Designing a minibinder for an acyl carrier protein

Target, an acyl carrier protein from Selenomonadaceae: MNDVRNAILQMLSDLHDDIPGDVSMNLLDGGYIDSFDIANLVPEIEACFHIEIPPEAVIPENFLSVDSMAMMVQKLQKEK

Starting binder, 75 residues: MKKKKISKKERKELLRKLFKALSENGDIEIVRKILKENGKDFERILFIIITFGDKNISEDILEDIKELLEEFRKQ

This is the structural model for those sequences.
């Protein structure tokens, strides 16, 4: 879990200089990331973790924070 | 034949062009053109945009994007 969080945090930091390090912070509602950032993140997450993110997983609940994204990744990794 | 992969840099440039077209004038025809040229990789980008919304893109334009996606999927 911590490795997944750290990887996602790094991807976000590559997009923006000012991403908070607090993995529980609501980045989406806080305005730190937007829909265009998510459009960049989805393929990066898929490549990094060797998963496919299905349409039903592309919902705001899964992208609120680094924790939210990490939980989505872990669930998808279990589903193979 | 291997499918050509759009680079991370090219994707960021495409998204910036899209954002400008939608936020400034609501120019859906630029979006339609890009969708024709890029296929389903761009389809997912548009799906993400309509799903999450954006404060700089009006609800009318988001609905236009949704209709465009439905047309593209039916071909």
């Amino acid at each position: 879990m911590n490795d997944v969080r750290n990887a996602i945090l790094q991807m976000l930091s590559d997009l923006h200089d000012d991403i908070p390090g607090d993995v529980s912070m609501n980045l989406l509602d806080g305005g730190y990331i937007d829909s265009f950032d998510i459009a960049n993140l989805v393929p990066e997450i898929e490549a990094c973790f060797h998963i496919e993110i299905p349409p039903e997983a592309v919902i705001p609940e899964n992208f609120l924070s680094v924790d939210s994204m990490a939980m989505m990744v872990q669930k998808l990794q279990k589903e193979k | 034949m291997k499918k050509k992969k759009i680079s991370k840099k090219e994707r960021k440039e495409l998204l910036r062009k899209l954002f400008k077209a939608l936020s400034e004038n609501g120019d859906i025809e630029i979006v339609r053109k890009i969708l024709k040229e890029n296929g389903k990789d761009f389809e997912r980008i548009l799906f993400i945009i309509i799903t999450f919304g954006d404060k700089n893109i009006s609800e009318d334009i988001l609905e236009d994007i949704k209709e465009l996606l439905e047309e593209f999927r039916k071909q």

The target site is largely helical. Its hydrophobic surface includes L28, F36, I38, A39, V42, V58, I59, P60 and F63, bordered by the acidic D34, E44 and E46. The binder meets it with helices 1 and 3 and the loop after helix 3.

All structures and binding effects here are computed predictions, not measurements. Each variant is made from the template, the best design so far, and compared with it. Residues below belong to the binder unless marked as the target's.

What does R11->M/F47->Y/T51->F/F52->Y do? In helix 1, R11 contacts target N40, P43 and E44. In helix 3, F47 touches target P55 and V58, T51 grazes target V58, and F52 nestles among target L28, S35, I38, V58, I59, P60 and F63.

Result: The variant ranks far worse and cannot be placed reliably on the target. Crowding around the F52 pocket or loss of R11's salt bridge to target E44 may contribute, but no substitution is isolated.

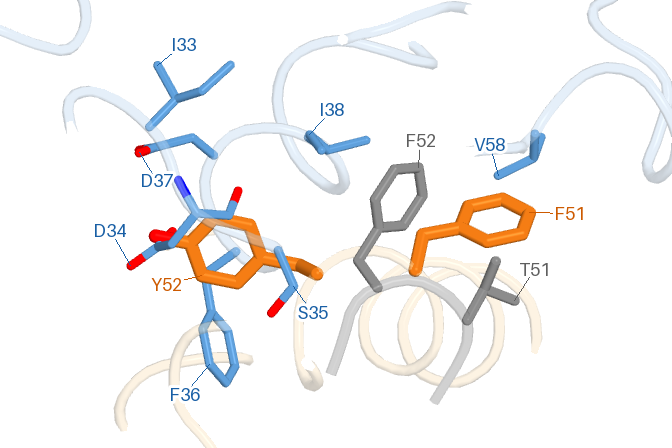
F52->Y/T51->F laid onto the template's pose near target S35, F36, I38 and V58, with old side chains gray, new ones orange and target residues blue. In every panel, a dashed line is a polar contact in that particular model; only those that persist from model to model count as bonds in the text.

How does F19->K fare? In helix 1, F19 rests against target F36.

Result: Predicted affinity increases, and K19 enters the template. Lysine keeps that contact and adds a salt bridge to target D34. This acidic edge may suit a bulky aromatic poorly, so the gain need not come from the bridge itself.

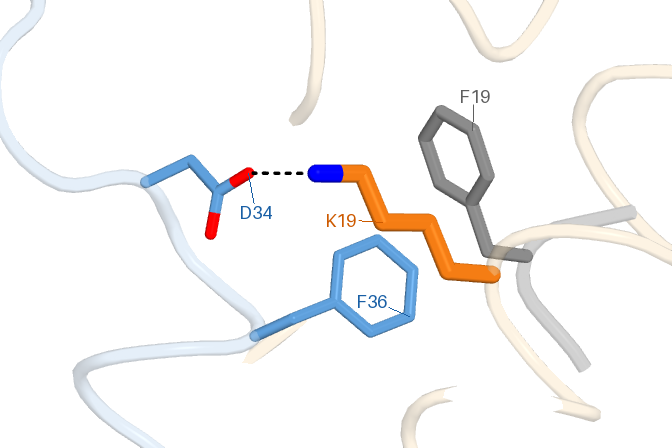
F19->K beside target D34 and F36.

What follows from I57->V? Loop residue I57 touches target F36.

Result: Predicted binding is about the same, and the template stays. Valine still reaches target F36, suggesting that the extra carbon is dispensable.

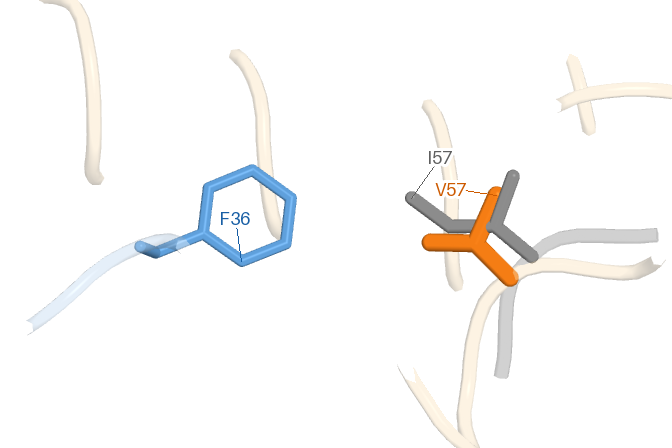
I57->V beside target F36.

What is the effect of F72->Y? In helix 4, F72 has no lasting target contact.

Result: The ranking hardly moves, so F72 stays. Tyrosine also remains off the interface, and a new contact between K12 and target L15 brings no evident benefit.

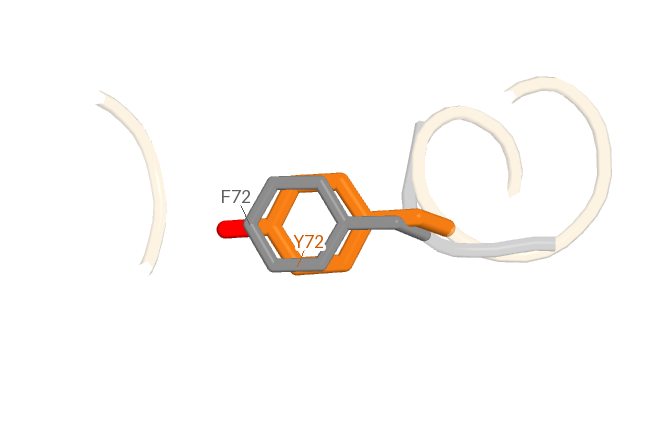
F72->Y, with no target residue close enough to draw.

What happens with L18->F/K19->Y/L22->F/I48->M? In helix 1, L18 and K19 touch target F36, L22 grazes it, and K19 pairs with target D34. In helix 3, I48 sits against target I38, A39 and V42.

Result: The predicted loss is large, with no dependable bound arrangement. Three new rings may crowd target F36, though the methionine could also contribute.

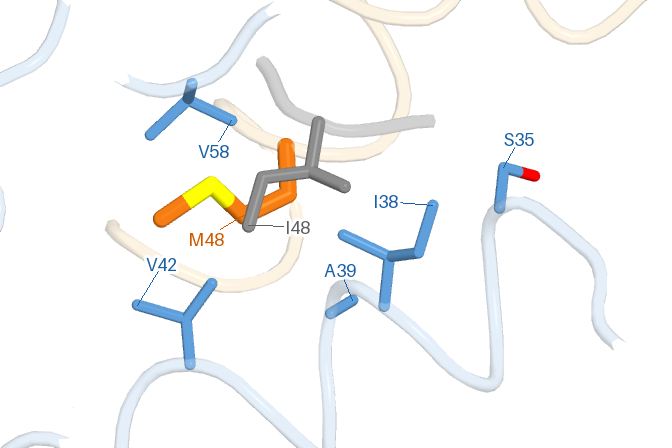
I48->M near target S35, I38, A39, V42 and V58.

How does M1->S/K3->D/I34->L/I50->V compare? M1 and K3 lie in the opening loop, I34 in helix 2 and I50 in helix 3, none steadily touching the target.

Result: This variant comes out ahead in the prediction, and all four substitutions carry forward. The new residues also stay off the interface, so contacts do not explain the gain, and none can be credited alone.

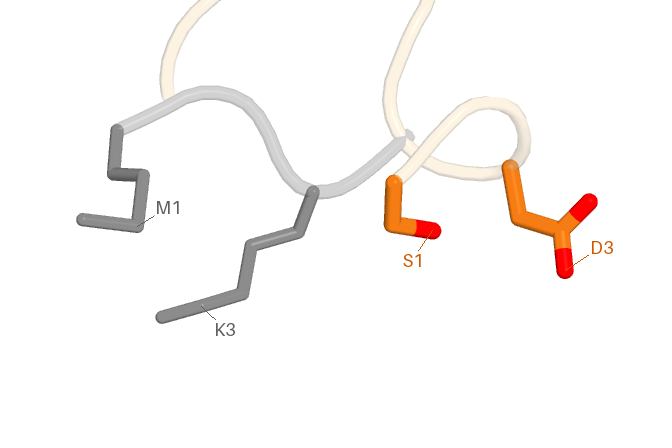
M1->S/K3->D, with the old binder laid onto the new pose and no target residue close enough to draw.

What does D54->Y do? Loop residue D54 touches target F36 and lies near the like charge of target D34.

Result: The prediction is essentially unchanged, and D54 stays. Tyrosine removes the like charge and still touches target F36, but K19's salt bridge and the contacts of I45 and I57 disappear, possibly offsetting the relief.

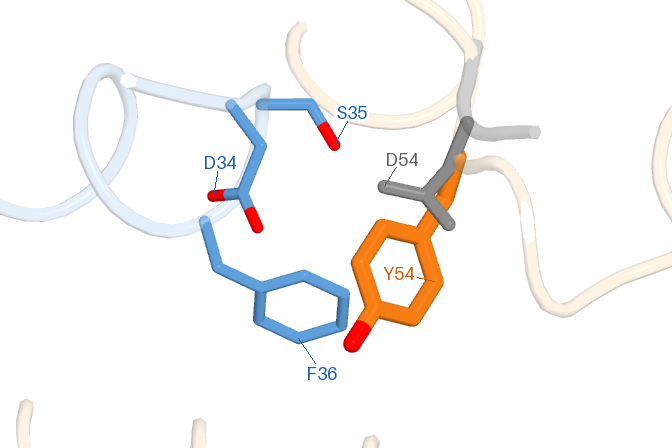
D54->Y beside target D34, S35 and F36.

How does K8->Y/R11->F/R44->E/F52->L fare? K8 and R11 in helix 1 and R44 in helix 3 form salt bridges to target D14, E44 and E46, respectively. F52 fills its hydrophobic pocket.

Result: Predicted binding is far weaker. Y8 hydrogen-bonds to the backbone of target P43, but all three bridges vanish, the new glutamate faces target E46, and L52 misses target L28, S35 and F63. Poorer charge matching and pocket filling probably share the blame.

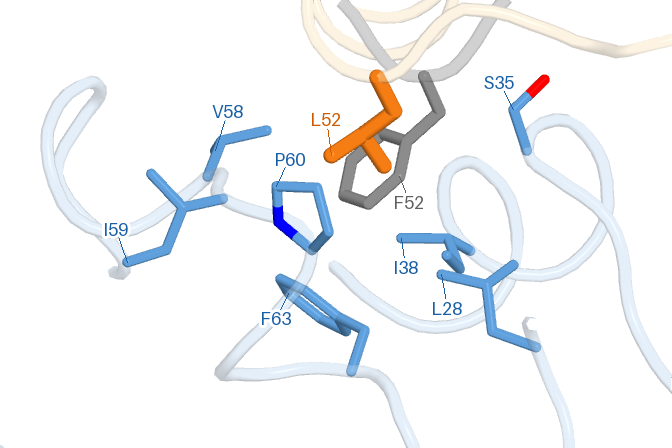
F52->L among target L28, S35, I38, V58, I59, P60 and F63.

What comes of K12->Q? In helix 1, K12 only brushes target D14, L15 and N40.

Result: The variant ranks level with the template and is not kept. Glutamine grazes target L15 and N40, consistent with a peripheral position.

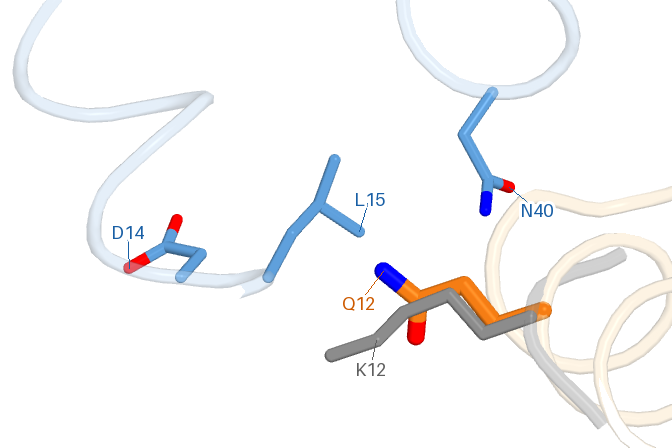
K12->Q near target D14, L15 and N40.

Where does R11->W/L15->V/L35->H/R44->N rank? R11 and R44 pair with target E44 and E46. L15, in helix 1, touches target A39 and N40, while L35, in helix 2, is off the interface.

Result: It comes out behind in the prediction. W11 hydrogen-bonds to the backbone of target A39 and V15 adds contact with target F36, but losing both salt bridges may outweigh these additions.

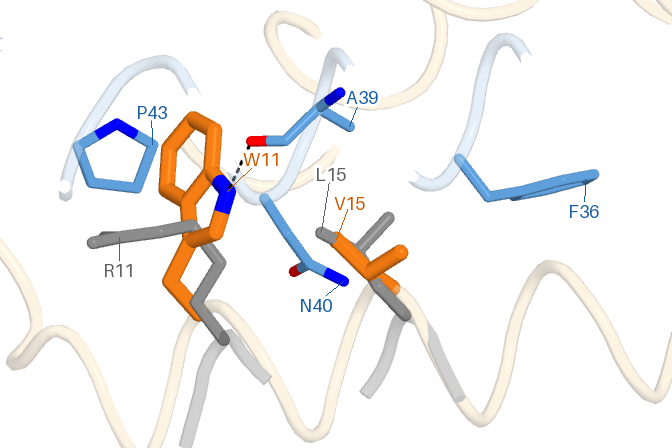
R11->W/L15->V near target F36, A39, N40 and P43, with the old binder laid onto the new pose.

What is the effect of K19->A? K19 pairs with target D34 and leans on target F36.

Result: Predicted affinity holds steady, and K19 stays. Alanine touches target F36 without a salt bridge, suggesting that the earlier gain here owes more to removing phenylalanine than to adding charge.

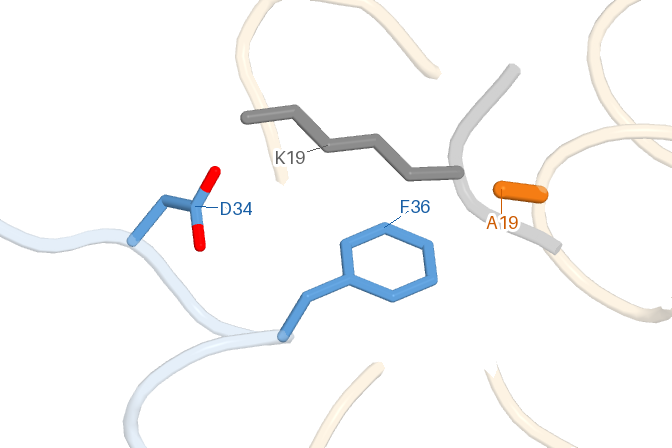
K19->A beside target D34 and F36.

How does D54->N compare? D54 rests on target F36, its carboxylate close to that of target D34.

Result: There is a predicted gain, and N54 joins the template. Asparagine keeps the contact with target F36 and hydrogen-bonds to target D34 and S35, while K19 loses its salt bridge. The amide likely helps by replacing repulsion with hydrogen bonds, which tyrosine does not make here.

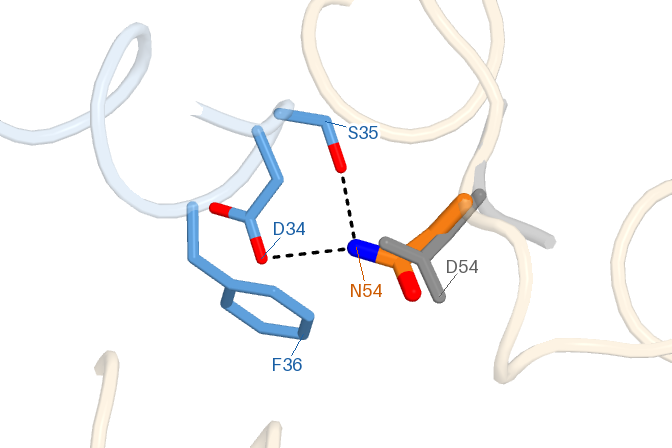
D54->N beside target D34, S35 and F36.

What follows from L15->V? L15 lies against target A39 and N40.

Result: Little changes in the ranking, so L15 remains. Valine trades target A39 for F36, and R11 gains hydrogen bonds to target N40, apparently an even exchange.

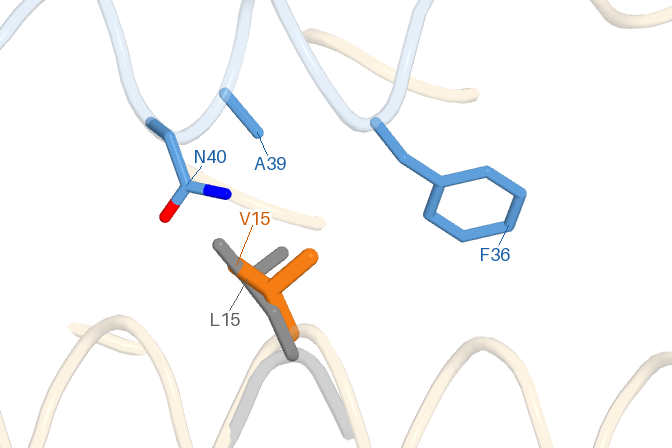
L15->V near target F36, A39 and N40.

What does L18->H/I48->V/N54->M/I57->K do? L18, N54 and I57 surround target F36, N54 bonds to target D34 and S35, and I48 touches target I38, A39 and V42.

Result: Predicted affinity decreases sharply. H18 only grazes target F36, K57 leaves it, V48 misses target V42, and M54 lacks the hydrogen bonds. These losses probably add up, despite the return of K19's salt bridge.

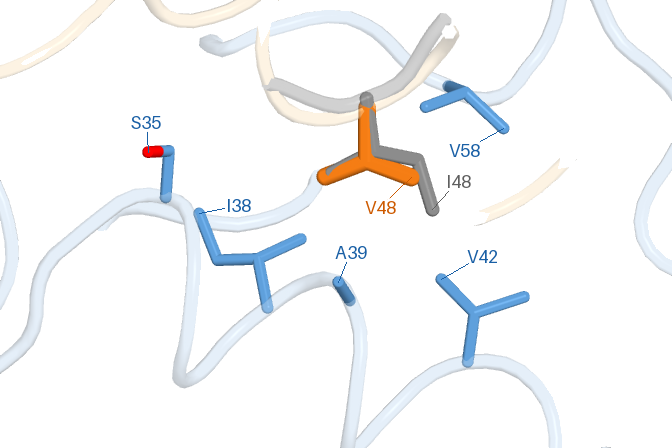
I48->V near target S35, I38, A39, V42 and V58.

How does K19->R fare? In this template, K19 touches only target F36.

Result: The two rank about equally, and K19 stays. Arginine keeps that contact and pairs with target D34, again suggesting that this bridge adds little.

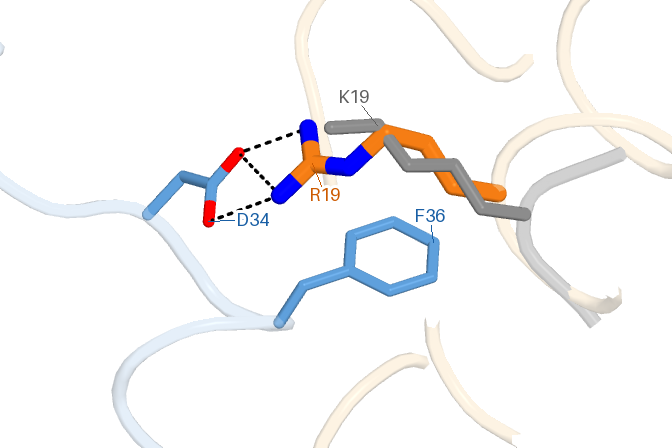
K19->R beside target D34 and F36.

What happens with I48->Y? I48 fits against target I38, A39 and V42.

Result: The variant ranks worse. Tyrosine keeps target A39 and V42 but exchanges I38 for V58. Its flat, polar-tipped ring probably fits this nonpolar patch less well than a branched aliphatic chain.

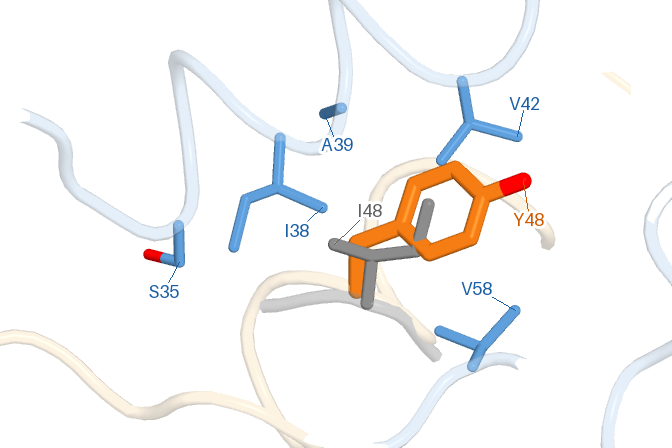
I48->Y near target S35, I38, A39, V42 and V58.

Where does K8->Q/I49->M/F52->L/I57->L rank? K8 now pairs with target E44, I49 in helix 3 touches target S35 and F36, F52 occupies its pocket, and I57 touches target F36.

Result: Predicted binding is weaker. Q8 loses the salt bridge, M49 loses target S35, and L57 leaves the interface. L52 again misses target L28, S35 and F63, making an underfilled pocket a plausible cause, though it is not tested alone.

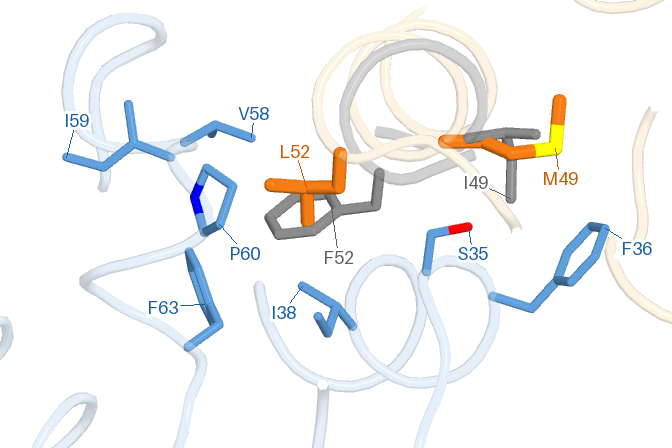
F52->L/I49->M near target S35, F36, I38, V58, I59, P60 and F63.

What comes of R11->E? R11 touches target P43 and forms a salt bridge with target E44.

Result: This is a predicted loss. Glutamate keeps only target P43. K12 takes up a bridge to target E44, but that apparently cannot make up for the reversed charge beside this acidic edge.

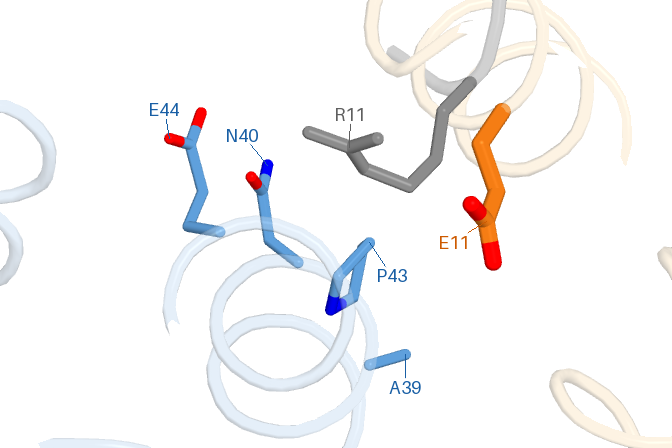
R11->E near target A39, N40, P43 and E44.

The best design carries M1->S/K3->D/F19->K/I34->L/I50->V/D54->N. It ranks far better than the start, and its interface is predicted with confidence.

Final binder: SKDKKISKKERKELLRKLKKALSENGDIEIVRKLLKENGKDFERILFIIVTFGNKNISEDILEDIKELLEEFRKQ

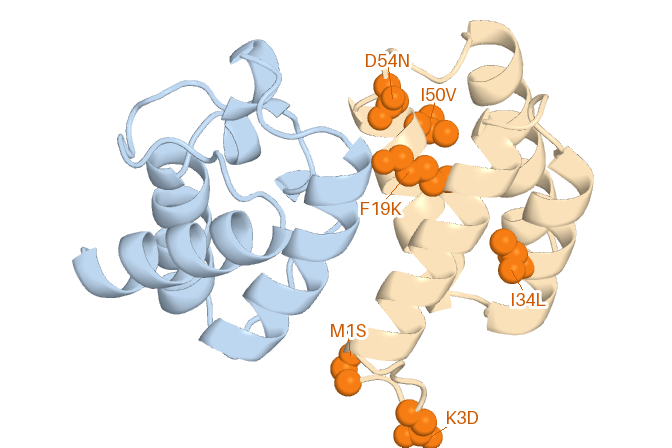
The final complex, with the target pale blue, the binder pale orange and side chains that differ from the start as orange spheres.

The predictions favor a hydrophobic center on helix 3: phenylalanine at 52 reaching target L28 and F63, and isoleucine at 48 against target I38, A39 and V42, flanked by F47 and I49. Around target F36 they favor aliphatic side chains at 18 and 57, and lysine, arginine or alanine over phenylalanine at 19. At the acidic borders, they favor a neutral hydrogen-bonding amide at 54 for target D34 and S35, and arginine at 11 for target E44. K8 and R44 add salt bridges, though neither is tested alone.

The predictions argue against acidic residues at 11 or 54 and tyrosine at 48. With less certainty, since these substitutions come only in groups, they also disfavor replacing F52 or crowding target F36 with aromatic rings.